Side-chain swaps in a minibinder for a TerB family protein

The target is a TerB family tellurite resistance protein from Parabacteroides.

Target sequence: MLKRDFILVQIEELTKVVLQIIMNRNTNAARHTPELIQTVYSSLKLDRPTLMTVQPEELIRQLDSDDNGGIPRLEIAVKTLIEESYLYPDEEQAMLQKAKTLLEYIQTHDNTFSLERVNMLDELERRIL

Starting binder sequence: MSEIEKKLYEIAEKEVEKILKQLKEHGKTYEDVPDDSIYIGPIPYGDYVAAIIILKKNYVEFEFFDENGDYIEDIIVYWKDVEEILKNQ

This is the structural model for those sequences.
Amino acid sequence: MLKRDFILVQIEELTKVVLQIIMNRNTNAARHTPELIQTVYSSLKLDRPTLMTVQPEELIRQLDSDDNGGIPRLEIAVKTLIEESYLYPDEEQAMLQKAKTLLEYIQTHDNTFSLERVNMLDELERRIL
Amino acid sequence: MSEIEKKLYEIAEKEVEKILKQLKEHGKTYEDVPDDSIYIGPIPYGDYVAAIIILKKNYVEFEFFDENGDYIEDIIVYWKDVEEILKNQ
Repeated sequence: MLKRDFILVQIEELTKVVLQIIMNRNTNAARHTPELIQTVYSSLKLDRPTLMTVQPEELIRQLDSDDNGGIPRLEIAVKTLIEESYLYPDEEQAMLQKAKTLLEYIQTHDNTFSLERVNMLDELERRIL
Repeated sequence: MSEIEKKLYEIAEKEVEKILKQLKEHGKTYEDVPDDSIYIGPIPYGDYVAAIIILKKNYVEFEFFDENGDYIEDIIVYWKDVEEILKNQ
């Protein structure tokens, strides 16, 4: 009970930070986006180099915290990575391709339907060259 | 209910219609969605506000934010109310 309540609260709070990143894009508030990205990564005890280099199964294990929260936390991290890609045009395609790899892994290893994952894959399809 | 609340409910209701159609496209109903699934949308474009959408067993909860990211209102839309609308189309 308590661990599952903590994961739901964490996911909801981090989702609000990601929403703020998305809403700030294309406004003056976008100057705060690097700070918001670091808030998400820090809360997940993660960083972009780890997210970019570690295999999906190991990332899920690192993010699990014994509450079966690895996949939802990884999805938050991927959404954050997709938003971060707007900040680094020279790295954008590599970041989007890693995001797609992570989501496809989750799609094949999670039997649960996720509307959010479908929408993220659709976005990646539009942006990957 | 205020005019903004009525507008937000209309947006939420349309979004739930969209969600139900997406589920149907994948051979699913709202009963197949994990409880407390979180979804971000609609994303602001023109007149729209953004929302965090929480999918519950019996209803969908929307937390709406304005274009500055300030909280506006929570809206609840019951799956069955929207299902009834779609059956009458």

Every structure and binding outcome here comes from computation rather than experiment.

Does binding survive K28→R/I52→V/F65→H intact? No, predicted binding weakens sharply. In the starting binder, K28 rests against target F113, strand residue I52 covers target T15, K16 and L19, and F65 also meets that leucine. The variant cannot be placed reliably, so poorer nonpolar cover of target L19 is only a possible cause. The starting design remains the current lead.

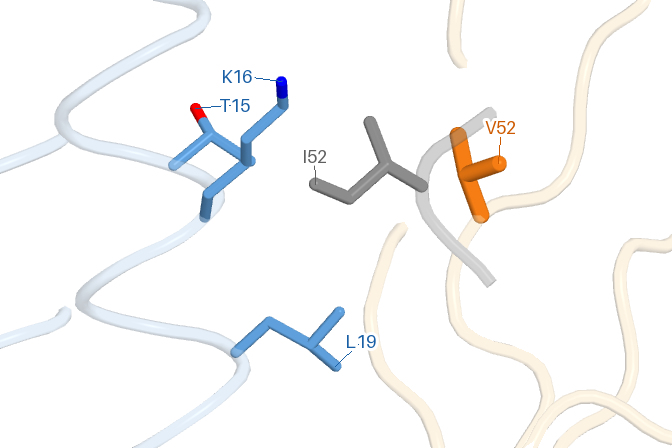
Binder I52→V beside target T15, K16 and L19, with the old side chain gray, the new one orange and target residues blue. Each close-up shows one of several predicted models, with close polar atoms joined by dashes; the text goes by what most predictions agree on, which may be fewer bonds.

Does T29→K/I38→P/I52→Q compromise binding? Yes, modelled binding is weaker, and the swaps are dropped. The binder shifts: loop position 38 leaves target I11, E12 and T15 for E116, and Q52 keeps only target L19. Binder position 29 makes no lasting contact either way. Proline's rigidity and glutamine's polarity may suit this target helix less than isoleucine does.

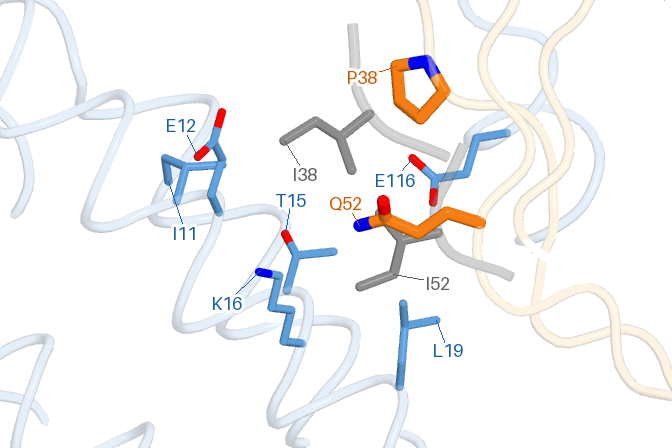
Binder I38→P/I52→Q with target I11, E12, T15, K16, L19 and E116.

Tighter or looser binding after Q22→F/L23→Y? Much looser, by prediction, so the current lead stands. On the binder's first helix, Q22 lies against target L115 and hydrogen-bonds to target N119, while L23 meets target F113. Phenylalanine cannot make that bond, and the rings may crowd the site, but no dependable model of the complex confirms this.

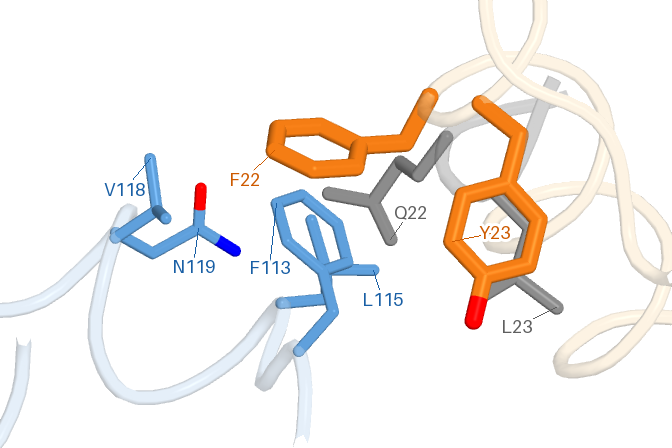
Binder Q22→F/L23→Y with target F113, L115, V118 and N119.

Is Q22→K/I52→G/E63→A likely to make the binder stickier? No, it is predicted to be far less sticky and is set aside. Its placement is uncertain. Still, glycine removes the side chain covering target T15, K16 and L19, alanine cannot form a salt bridge to target K16, and lysine may disturb the hydrogen bond to target N119.

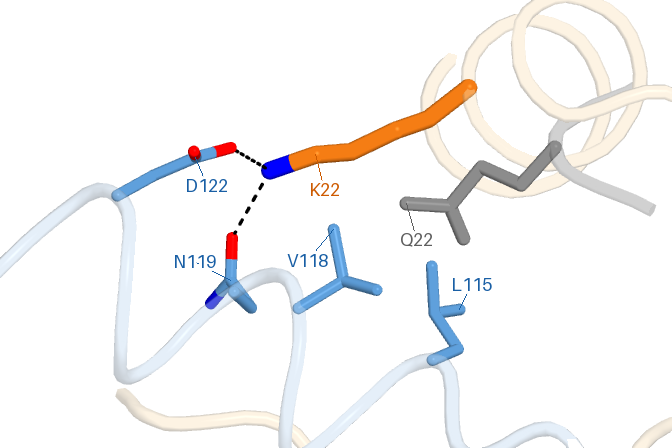
Binder Q22→K with target L115, V118, N119 and D122.

Would P42→I/F65→Y damage the interface? No, predicted binding benefits, and both swaps enter the current lead. On the binder's first strand, P42 has no lasting partner, whereas I42 reaches target I22. Binder Y65 keeps a ring against target L19. The added hydrophobic contact plausibly helps, though neither swap is tested alone.

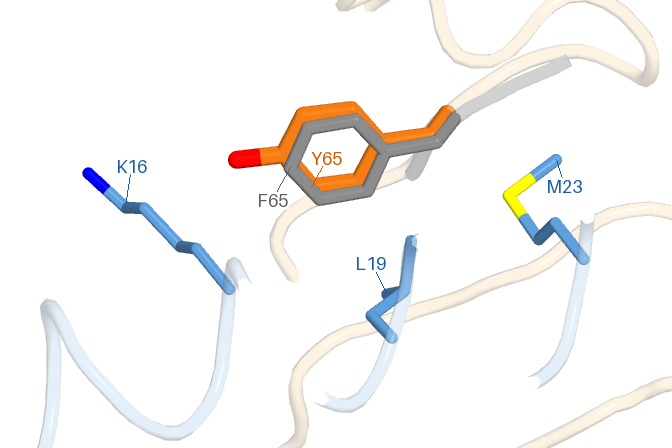
Binder F65→Y with target K16, L19 and M23.

Does binding come through D35→I/I40→L/Y65→E intact? No, computed binding falls steeply, and the current lead is kept. Binder L40 gains a backbone hydrogen bond to target E116 but gives up target V18 and I22. Binder E65 leaves target L19, I35 loses a faint contact with target R4, and Q22 no longer bonds to target N119. Lost nonpolar packing probably outweighs the new bond.

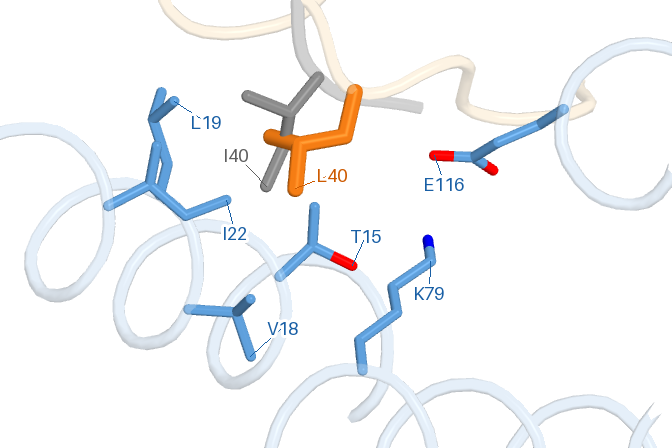
Binder I40→L with target T15, V18, L19, I22 and E116.

Is binding compromised by I40→V/E63→L? Yes, it is predicted to weaken, so neither swap stays. The binder's shorter V40 touches target L19 and K79 but no longer T15, V18 or I22, suggesting an underfilled site. Binder L63 loses a marginal contact with target K16, and the salt bridge from binder D36 to target R4 disappears.

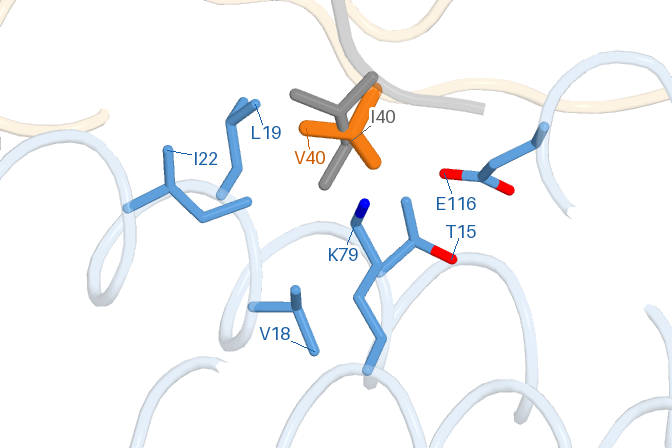
Binder I40→V with target T15, V18, L19, I22 and K79.

Tighter or looser after K28→F/Y65→R? Far looser in the prediction, and the pair is discarded. Binder F28 still meets target F113, and R65 still meets target L19, but the arginine brings positive charge close to target K16. Repulsion is a reasonable suspect, although the loop swap may contribute.

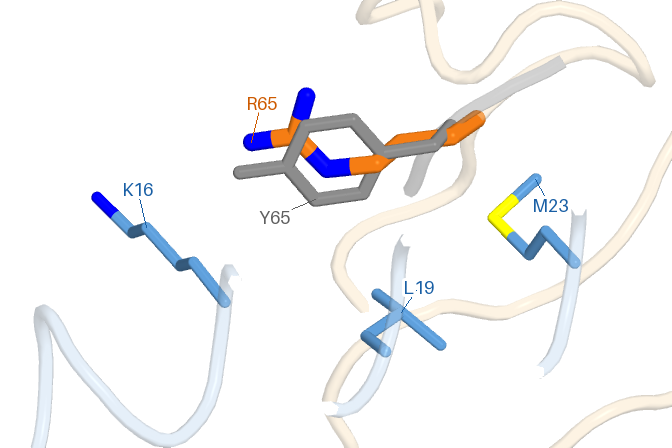
Binder Y65→R with target K16, L19 and M23.

Should Y65→H/E67→N make the binder stickier? No, the expected grip is weaker, leaving the current lead in place. Binder H65 stays on target L19, N67 only grazes target M23, and D36 loses its salt bridge to target R4. A smaller, more polar ring may cover the leucine less well.

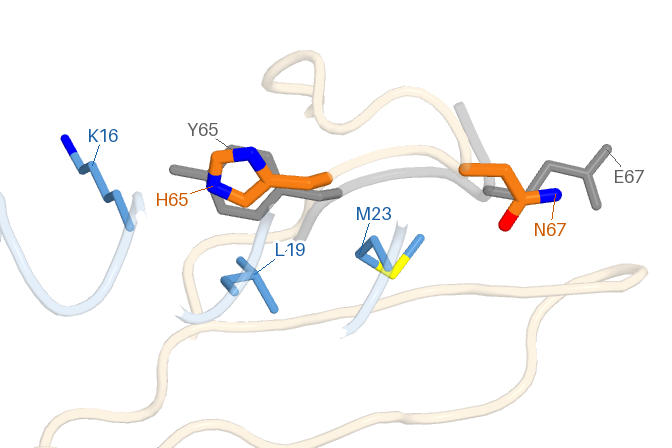
Binder Y65→H/E67→N with target K16, L19 and M23.

Does Y39→D/P44→M/V49→G damage the interface? No, predicted binding improves greatly, and all three swaps join the current lead. Where binder Y39 leans on target E116, D39 hydrogen-bonds to target S114 and the backbone of L115 and E116. A target helix begins here, and aspartate suits the exposed backbone NH groups at a helix start. Binder M44 and G49 only brush the target around M23, while I38 moves onto target I7 and P72. The aspartate offers the clearest explanation, but its effect is not isolated.

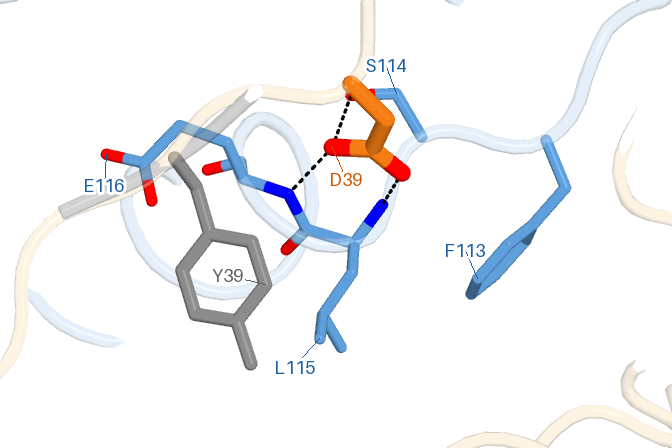
Binder Y39→D with target F113, S114, L115 and E116, the old binder overlaid on the new pose.

Does binding survive P34→Q/I38→K/I52→W intact? No, it is modelled as much weaker, and the current lead holds. Binder K38 trades packing against target R4, I7, I11 and P72 for a salt bridge to target D110. Bulky binder W52 picks up target E12 but loses L19, while binder Q34 stays on target T112. The new charge pair apparently cannot repay the lost hydrophobic contacts.

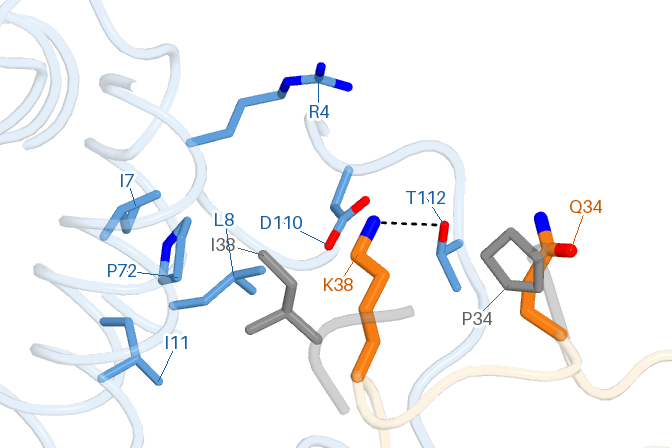
Binder P34→Q/I38→K with target R4, I7, I11, P72, D110 and T112.

Does P34→Y/I42→Y compromise binding? Yes, severely by prediction, so this step is not kept. Binder I42 now spans target T15, V18, L19, I22 and K79, of which tyrosine retains only L19 and I22. Binder Y34 also loses hold of target T112. The larger rings may fit both sites poorly.

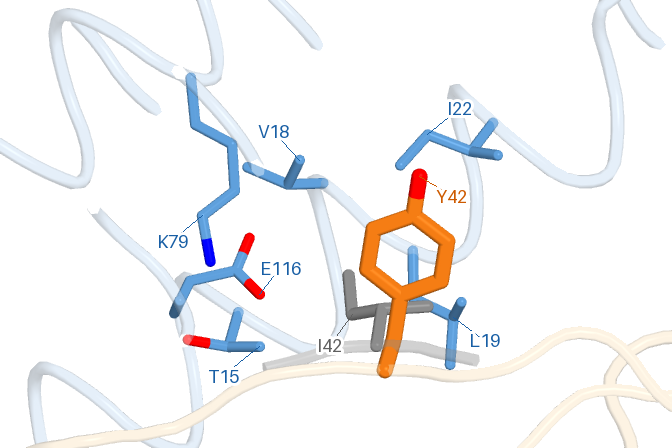
Binder I42→Y with target T15, V18, L19, I22 and K79.

Tighter or looser binding after D39→Y/I40→F? Looser, as computed, and the current lead is unchanged. Binder Y39 rests on target T112 and S114 without aspartate's hydrogen bonds. Binder I40 now lies along target L8, I11, E12 and T15, whereas phenylalanine reaches only T15. Either loss could explain the decline.

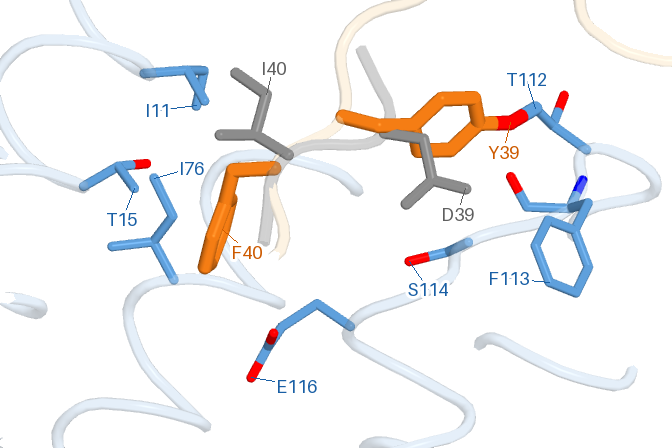
Binder D39→Y/I40→F with target I11, T15, T112, S114 and E116.

Is I38→L/N88→K likely to make the binder stickier? No, predicted binding is about the same, and the swaps are not adopted. Binder L38 keeps target P72 and exchanges R4, I7 and I11 for L8, suggesting that a similar aliphatic side chain serves here. Position 88, on the binder's second helix, has no stable target contact before or after.

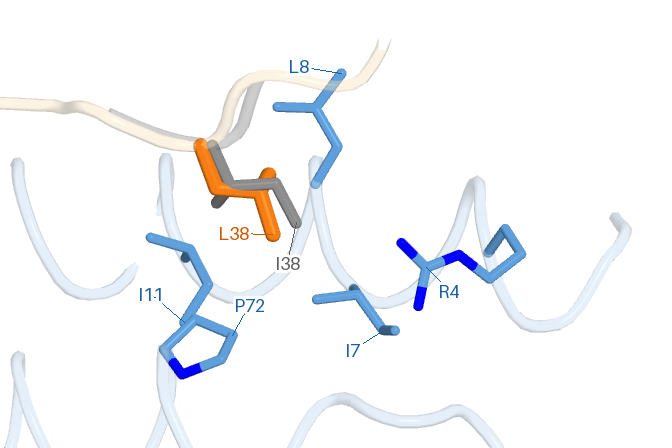
Binder I38→L with target R4, I7, L8, I11 and P72.

Would D39→L/I52→T/E67→D damage the interface? Yes, modelled binding suffers badly, so the current lead stays. Binder L39 touches target L115 and E116, but its side chain cannot hydrogen-bond. Binder T52 loses target K16, and D67 merely skims target Q20. The whole binder shifts, perhaps because its polar anchor is gone.

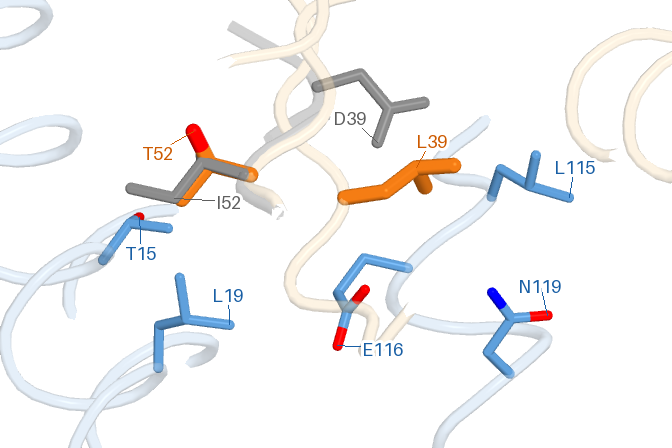
Binder D39→L/I52→T with target T15, L19, L115 and E116, the old binder overlaid on the new pose.

Does binding stay intact through I19→L/H26→R/D36→H? No, it is predicted to weaken, and the step is dropped. Binder R26 gains a salt bridge to target D122 but leaves target F113. Binder H36 still touches target R4, without aspartate's salt bridge or the backbone hydrogen bond, and binder L19 keeps target L115. The losses seem to outweigh the gain.

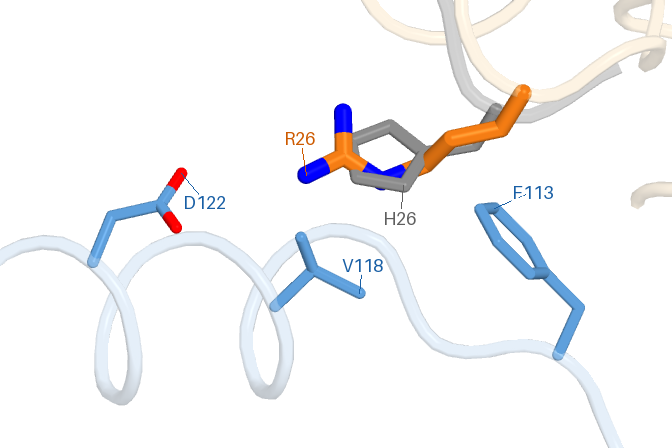
Binder H26→R with target F113, V118 and D122.

Is binding compromised by I38→L/K56→R? No, computed binding is roughly unchanged, and the current lead is retained. Binder L38 again meets target L8 and P72. Binder loop residue 56 trades a glancing contact with target L8 for a salt bridge to E12, while binder D39 loses its hydrogen bond to target S114. These changes may cancel.

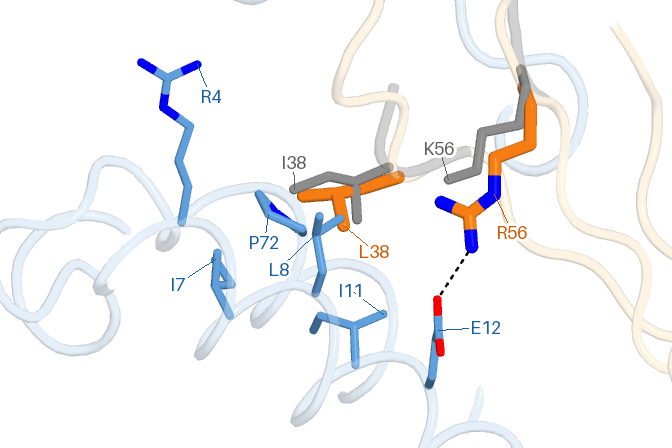
Binder I38→L/K56→R with target R4, I7, L8, I11, E12 and P72.

The best design overall carries Y39→D/P42→I/P44→M/V49→G/F65→Y and is predicted to bind far better than the start, with a confidently modelled interface.

Final binder sequence: MSEIEKKLYEIAEKEVEKILKQLKEHGKTYEDVPDDSIDIGIIMYGDYGAAIIILKKNYVEFEFYDENGDYIEDIIVYWKDVEEILKNQ

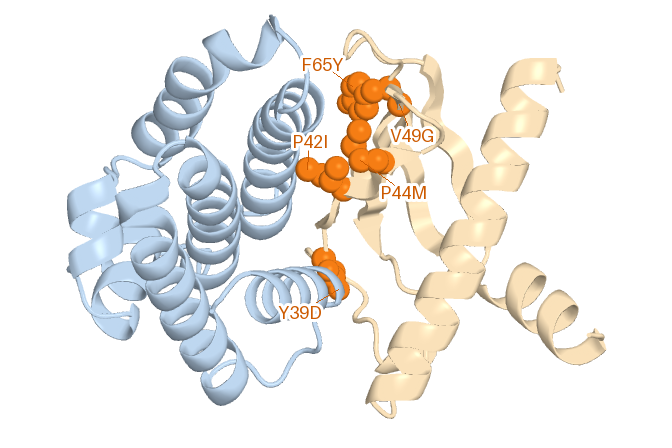
The whole final complex, with the target pale blue, the binder pale orange and side chains that differ from the start as orange spheres.

The predictions favor a binder that covers the target's helical face from I7 to M23 with nonpolar side chains. On the binder, that means isoleucine or leucine at 38, isoleucine at 40, 42 and 52, and tyrosine or perhaps phenylalanine at 65. They also favor binder aspartates at 39, bonding to target S114 through E116, and at 36, pairing with target R4. Binder I19, Q22, L23, H26 and K28 remain against the target patch of F113, L115, V118 and N119.

The predictions discourage charge or histidine at binder position 65, proline or lysine at 38, replacing either aspartate, reshaping the isoleucines at 40, 42 and 52, and adding rings at 22 and 23. A new salt bridge brings no predicted gain in the steps where other contacts are lost with it. Because every step combines swaps, these preferences for individual positions remain inferences.